# Side-chain swaps in a minibinder against a Faecalibacterium WXG100 protein

The target was a WXG100 family type VII secretion target from Faecalibacterium.

Target sequence: MESNQAQVIRQDLRNFSGAVQNMVQGVRAASISWGDQNYQMLFRSIQGLSIKSKRVLDSGNRAAQAAERFFEISQEQY

Starting binder sequence: SKEEIKKAIKELEELKELLKDVYEKKKNLNKLVDRAIKAVKKAEDKSREIKEEVLKQLRKVKKYLKVVKEEISRIVKILDDLIKELEKKLAQ

Structure prediction before any mutation:
Amino acid sequence: MESNQAQVIRQDLRNFSGAVQNMVQGVRAASISWGDQNYQMLFRSIQGLSIKSKRVLDSGNRAAQAAERFFEISQEQY
Amino acid sequence: SKEEIKKAIKELEELKELLKDVYEKKKNLNKLVDRAIKAVKKAEDKSREIKEEVLKQLRKVKKYLKVVKEEISRIVKILDDLIKELEKKLAQ
């Protein structure tokens, strides 16, 4: 289960990133036809989520490496 | 080493905190999308074709909000399990 966890984390992070990108695209496509206060609030919110998502990806890569390292340590006597 | 285990726990906890923050931002975004959908449906100054295209994109956003929620839940579960295992090793 141990080495599989790092792969699962990485795959889930890719799916997460793709979903965020698709949401950004959806908001942008809606804005072509809509520019009221609801849109402005929505646009700011998705930008904040996008910024935080980049931090999640960076931290997530480190977490996946930690999971791999721990599996290697568990297979070796240390 | 115990220092490597402590570092690993710290990295996993940091990701968990960031995901918690993203989960809250996702909840707020979901509310804003719902408000936008309602506003689009009530608008009288736009054609039916324009409103349908905007609703299509907003519903797409809601679809991916659900995906984000599900991915956060799966990652947090793995992180919790890993942190428990690492804490056991640290106590040995």

All structures and outcomes here were computed, and no affinity was measured.

## 1. V61I and K89Y

Owing to the binder swaps V61I and K89Y, the complex was predicted to strengthen. Both lay in the binder's second helix. V61 had packed against target M23 and G26, whereas the longer isoleucine kept M23 and reached V27 and I46. Y89 retained the lysine's contact with target F70 and added Q77. Fuller nonpolar packing probably helped, although neither swap was tested alone. This design became the parent, the best so far and the base for the next trial.

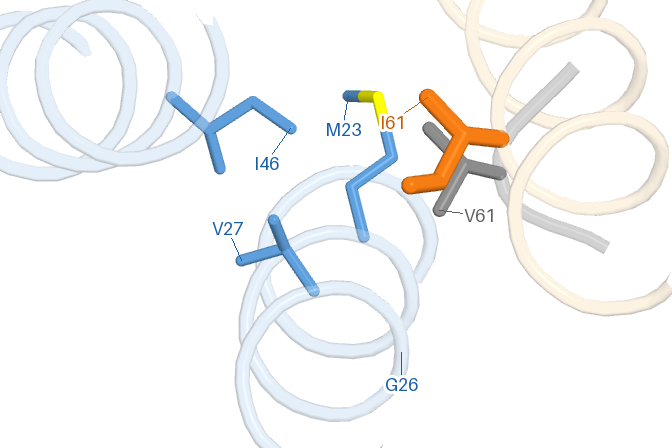
V61I near target M23, G26, V27 and I46, with the old side chain gray, the new one orange and target residues blue. These views use one predicted model apiece and draw its polar contacts as dashes; only those that persist from model to model count as bonds in the text.

## 2. E11G and L29I

Carrying E11G and L29I, both in the first helix, the binder was predicted to bind like the parent. Glycine gave up the packing and salt bridge between E11 and target R62, and only grazed S59. I29 occupied the same patch as leucine, against target S45, I46 and L49. The salt bridge appeared dispensable, unless the second swap masked its loss. The parent was retained.

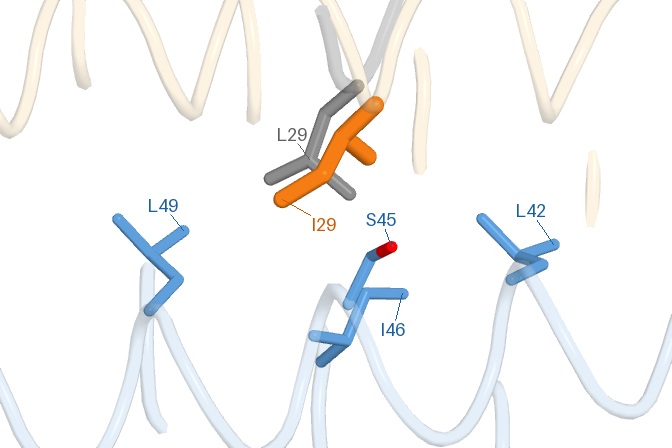
L29I beside target L42, S45, I46 and L49.

## 3. K25I, A39D, V40A and Y89I

K25I, A39D, V40A and Y89I, applied together, yielded a binder equivalent to the parent in predicted affinity. I25 added target L49 to the lysine's contact with K52. D39 formed a hydrogen bond to target N38, which alanine had only brushed, but sat near the like charge of D36. A40 still touched target W34, while I89 lost the tyrosine's contacts with F70 and Q77. Gains and losses may have cancelled, and none of the swaps was kept.

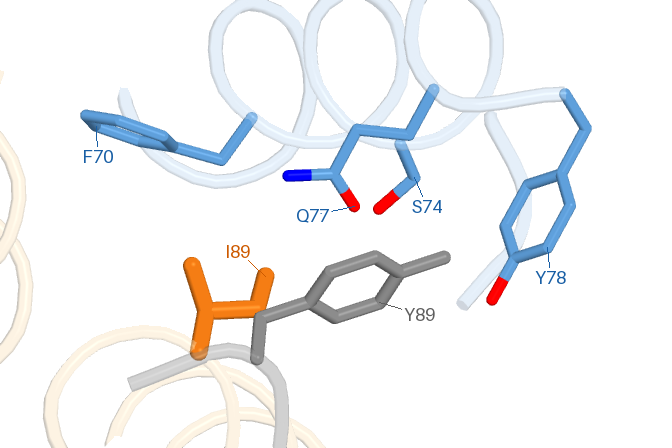
Y89I with target F70, S74, Q77 and Y78.

## 4. E11L, Y64D, L86G and Y89I

The predicted binding call for E11L, Y64D, L86G and Y89I was a large loss. L11 packed against target R62 but could not form the salt bridge. In the second helix, D64 kept the tyrosine's contacts with target A19 and M23 but lost N22. G86 nearly let go of target F70, and I89 held F70 without Q77. Thinner packing around F70, a helix-loosening glycine and a charge beside nonpolar residues could each have contributed. The parent stood.

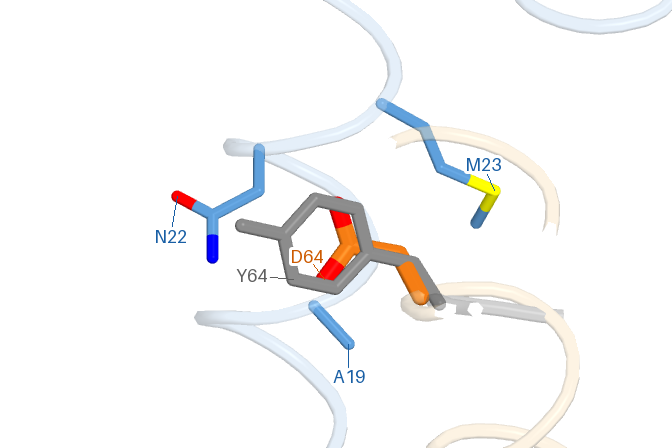
Y64D opposite target A19, N22 and M23.

## 5. Y64L and V68P

Were the binder to take on Y64L and V68P, the expected result would be a large loss of binding. In the parent, Y64 lay against target A19, N22 and M23, and V68 against F16. The variant could not be placed on the target with confidence, so its contacts were unknown. Proline lacks the amide hydrogen needed within a helix and may have distorted the second helix, but its effect was not separated from that of Y64L. Both swaps were dropped.

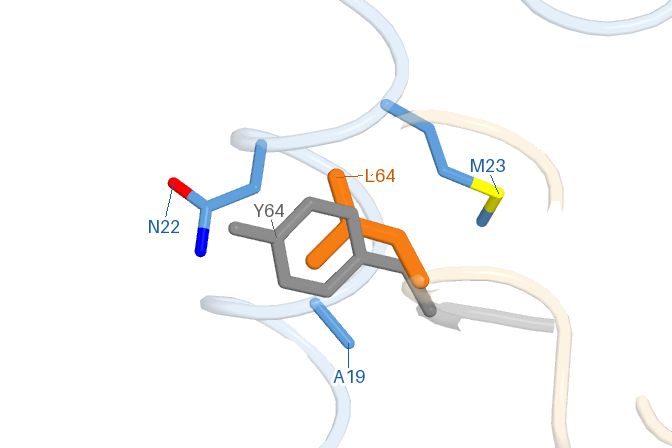
Y64L, with the variant laid onto the earlier design's pose, beside target A19, N22 and M23.

## 6. A8Q and A39S

With A8Q and A39S, the complex was predicted to stay as stable as before. The longer Q8 turned a glancing contact with target A66 into packing. S39, like alanine, only skirted target W34, D36 and N38. Both first-helix positions seemed peripheral enough to accept these polar side chains, and the parent was unchanged.

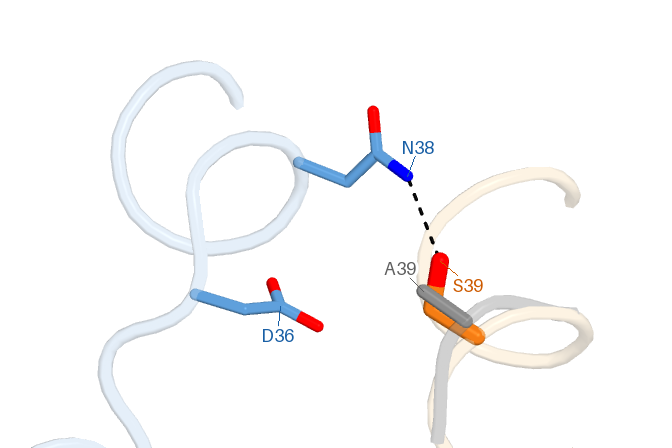
A39S near target D36 and N38.

## 7. L12Y, L19A, A43F and E85D

Carrying L12Y, L19A, A43F and E85D, the binder matched the parent in predicted binding. Y12 kept target A63, added A66 and hydrogen-bonded to the backbone of A67. F43, in the binder's loop, packed against target W34 as alanine had. The shorter A19 and D85 lost a marginal contact with target V56 and packing against F70, respectively. Binder L15 also lost its contact with target A63 and its backbone hydrogen bond to S59. The added rings brought no net benefit in this combination, which was set aside.

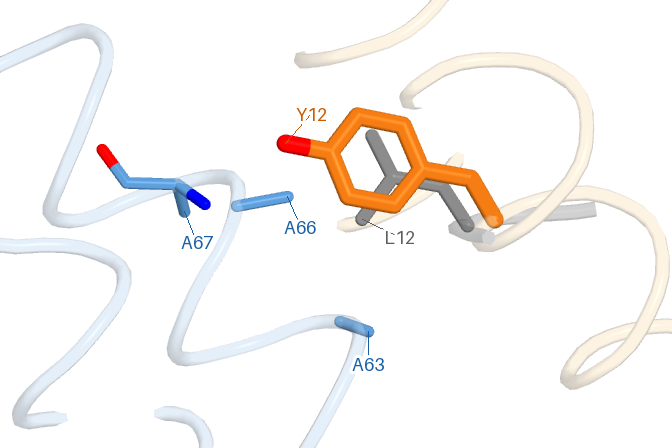
L12Y alongside target A63, A66 and A67.

## 8. L29I and A39D

L29I and A39D, applied to the parent, yielded a binder predicted to hold the target more tightly. I29 kept the leucine's contacts with target S45, I46 and L49, and binder K25 gained L49. D39 again replaced glancing contacts with a hydrogen bond to target N38, despite the nearby D36. That bond or a subtly better fit at position 29 may have helped. However, each swap had appeared in a neutral trial with much the same contacts, so the contacts explained the gain only in part. This design became the parent.

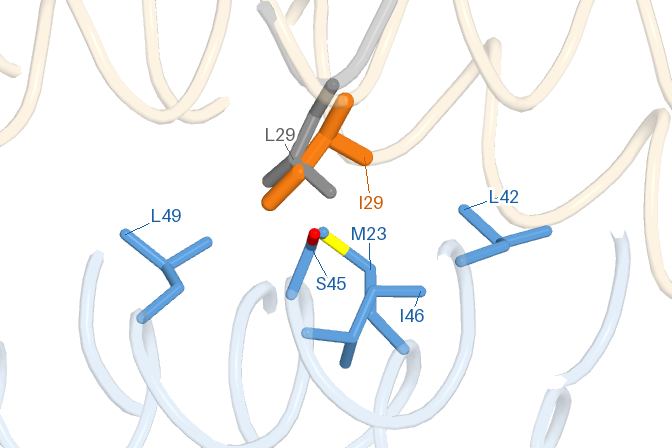
L29I among target M23, L42, S45, I46 and L49.

## 9. V40T and Y64D

For V40T and Y64D, the computed binding call was a loss. T40 preserved the valine's packing against target W34 and added a hydrogen bond to Y39. D64 still touched target A19 and M23 but lost the tyrosine's packing and hydrogen bond with N22. Binder Q57 also came away from target G26 and A30. Either a hydroxyl beside the tryptophan or the missing ring could have been costly. Neither swap was carried forward.

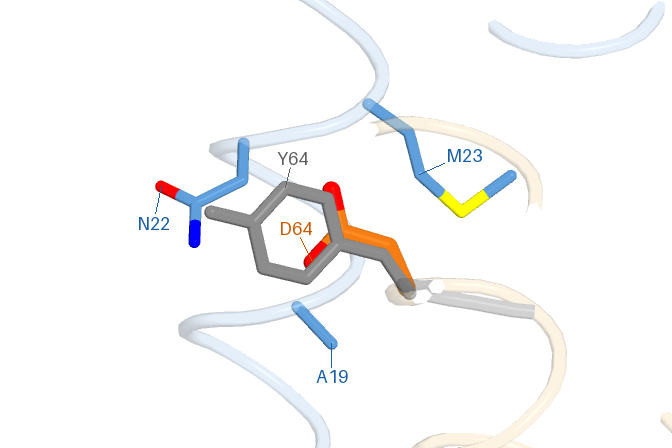
Y64D facing target A19, N22 and M23.

## 10. V54W and E85V

Were the binder to adopt V54W and E85V, a loss of binding would be expected. In the second helix, W54 kept the valine's contacts with target A30 and W34 and reached Y39, while binder Q57 lost target G26. V85 packed against target F70 as glutamate had. The bulky indole may have crowded the region around W34, or valine's weak helix preference may have mattered, but the contacts did not settle the cause. The parent was kept.

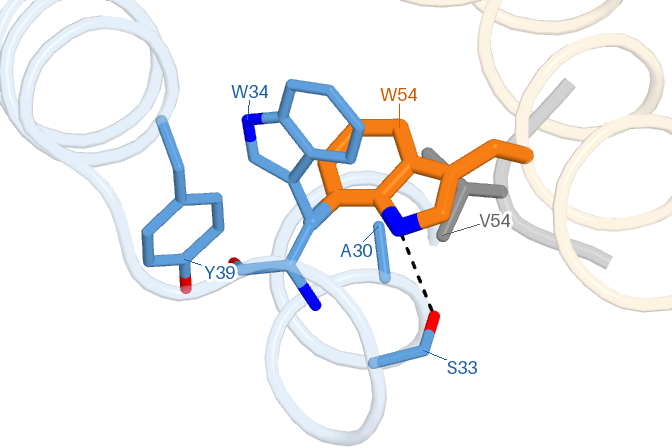
V54W next to target A30, S33, W34 and Y39.

## 11. Y64D and L65N

After Y64D and L65N, the modelled complex remained about as strong as before. D64 touched only target M23, giving up A19 and N22, including the hydrogen bond. N65 stayed against M23 as leucine had. The tyrosine was therefore not essential in this setting, which suggested that the accompanying swaps had contributed to the losses in trials 4 and 9. The parent remained in place.

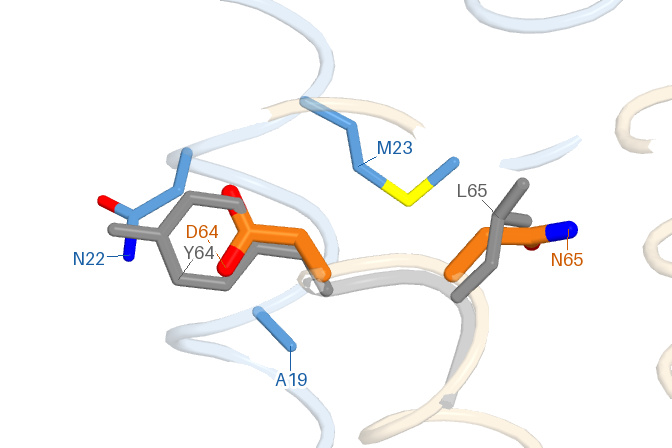
Y64D and L65N with target A19, N22 and M23.

## 12. V22A, K25I, L65N and E85K

Carrying V22A, K25I, L65N and E85K, the binder was predicted to bind better than the parent. A22 lost the valine's contact with target F16 and only grazed L49 and K52. I25 took over the lysine's packing against L49 and K52, removing a positive charge beside the latter. N65 kept target M23, and K85 kept F70 while forming a salt bridge with target E2, which glutamate would tend to repel.

Elsewhere, binder N28 gained a hydrogen bond to target S45, and binder I29 reached target M23. Better charge matching and a closer fit were plausible causes, though no swap was isolated. All four passed into the new parent.

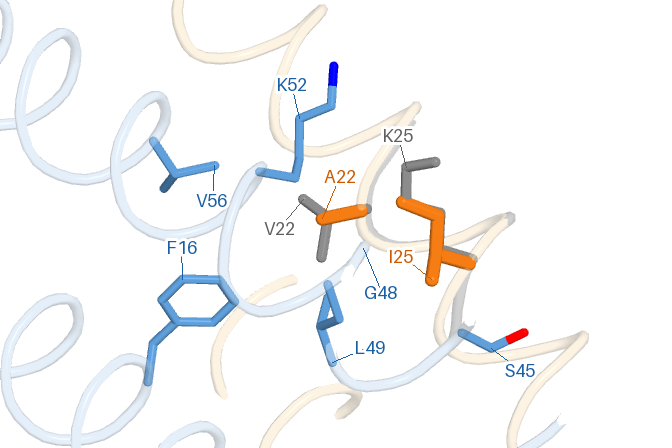
K25I and V22A near target F16, S45, G48, L49, K52 and V56.

## 13. A8L, R35I, Y64D and Y89K

A8L, R35I, Y64D and Y89K together yielded a binder computed to be on a par with the parent. L8 packed against target A66 and R69, where alanine had only brushed A66. I35 retained the arginine's contact with target N38. K89 kept target F70 and hydrogen-bonded to Q77, while D64 again lost A19 and N22 and held only M23. New contacts near the binder's termini may have offset the smaller side chain at 64. The swaps were not retained.

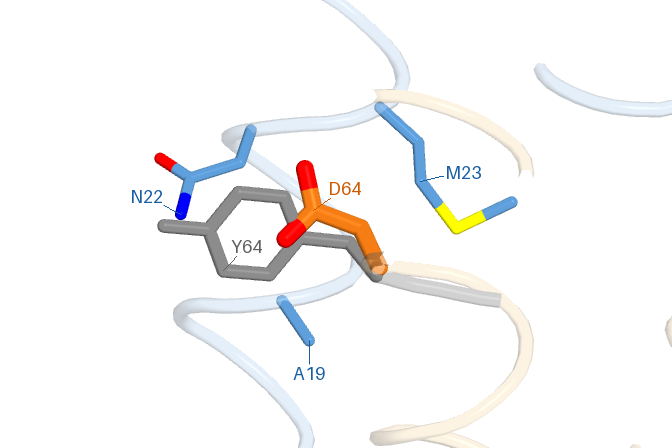
Y64D across from target A19, N22 and M23.

## 14. L15Q and K60R

The predicted binding call for L15Q and K60R was no change. L15 had packed against target V56, S59, G60 and A63. Glutamine kept the packing with S59 and A63 and the backbone hydrogen bond to S59, and added hydrogen bonds to S59 and the backbones of V56 and G60. R60 exchanged the lysine's packing against target N22 for hydrogen bonds to N22 and Q25. Because polar groups must shed water to form such bonds, these may merely have repaid the lost packing. The parent stood.

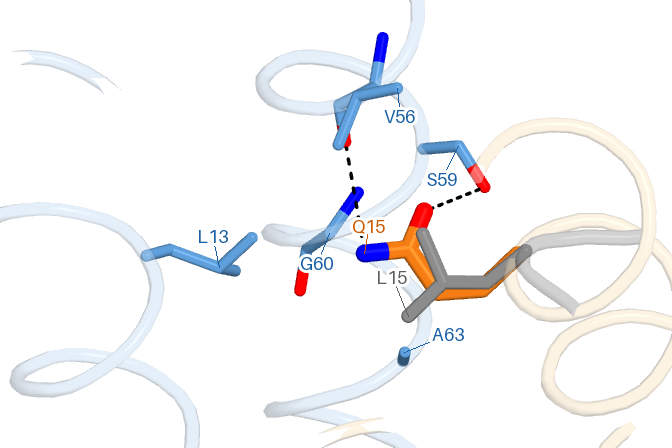
L15Q beside target L13, V56, S59, G60 and A63.

## 15. L18S, Y64H, I72F and D81Y

Were the binder to take on L18S, Y64H, I72F and D81Y, the predicted loss of binding would be large. S18 kept target V56 but lost R55, and nearby binder D21 lost its salt bridge with target K52. H64 preserved the tyrosine's contacts with target A19, N22 and M23. F72 made no lasting contact, whereas isoleucine had packed against target F16. Y81 hydrogen-bonded to target E2 in place of Q5. Poorer packing at 18 and 72 was a plausible but unisolated cause, and the variant was discarded.

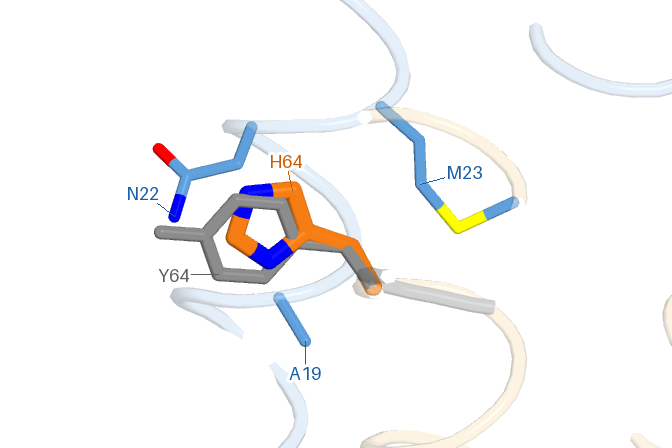
Y64H against target A19, N22 and M23.

## 16. L15V, L19N, V33W and R35H

Owing to L15V, L19N, V33W and R35H, the complex was predicted to weaken sharply. All four lay in the first helix. In the parent, L15 covered target V56, S59, G60 and A63, L19 touched V56, V33 touched L42 and R35 touched N38. No reliable pose emerged for the variant. Reduced nonpolar cover of V56 or crowding at L42 might have been responsible, and the parent was retained.

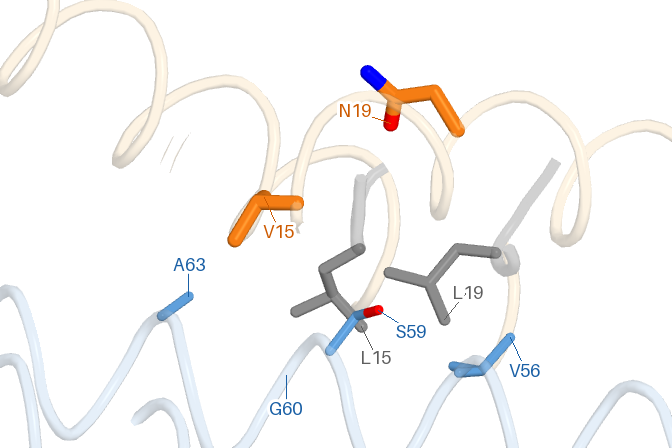
L15V and L19N with target V56, S59, G60 and A63.

## Final design and target preferences

The best design came from trial 12 and carried V22A, K25I, L29I, A39D, V61I, L65N, E85K and K89Y. It was predicted to bind far better than the starting binder, with a confidently modelled interface.

Final binder sequence: SKEEIKKAIKELEELKELLKDAYEIKKNINKLVDRAIKDVKKAEDKSREIKEEVLKQLRKIKKYNKVVKEEISRIVKILDDLIKKLEKYLAQ

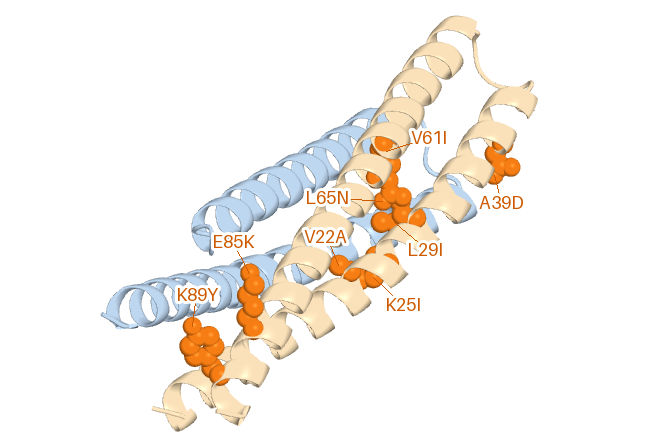
The final complex, with the target pale blue, the binder pale orange and side chains that differ from the start as orange spheres.

The predictions favored medium-sized aliphatic side chains along both binder helices. I29 and I61 shared target M23 and I46, I25 covered L49, and L15, L18 and L19 met V56. Binder V68 and I72 lay against target F16, V40 and V54 against W34, and L82, L86 and Y89 against F70. Favored polar pairings were binder K85 with target E2, D39 with N38 and D21 with K52. Binder positions 8, 64 and 65 accepted varied chemistry in some combinations, and position 15 accepted a hydrogen-bonding glutamine.

The predictions disfavored combinations that put proline at binder position 68, glycine at 86, large aromatics at 33, 54 or 72, or small polar residues at 18, 19 or 40. Since every trial combined swaps, these preferences remained inferences about individual positions.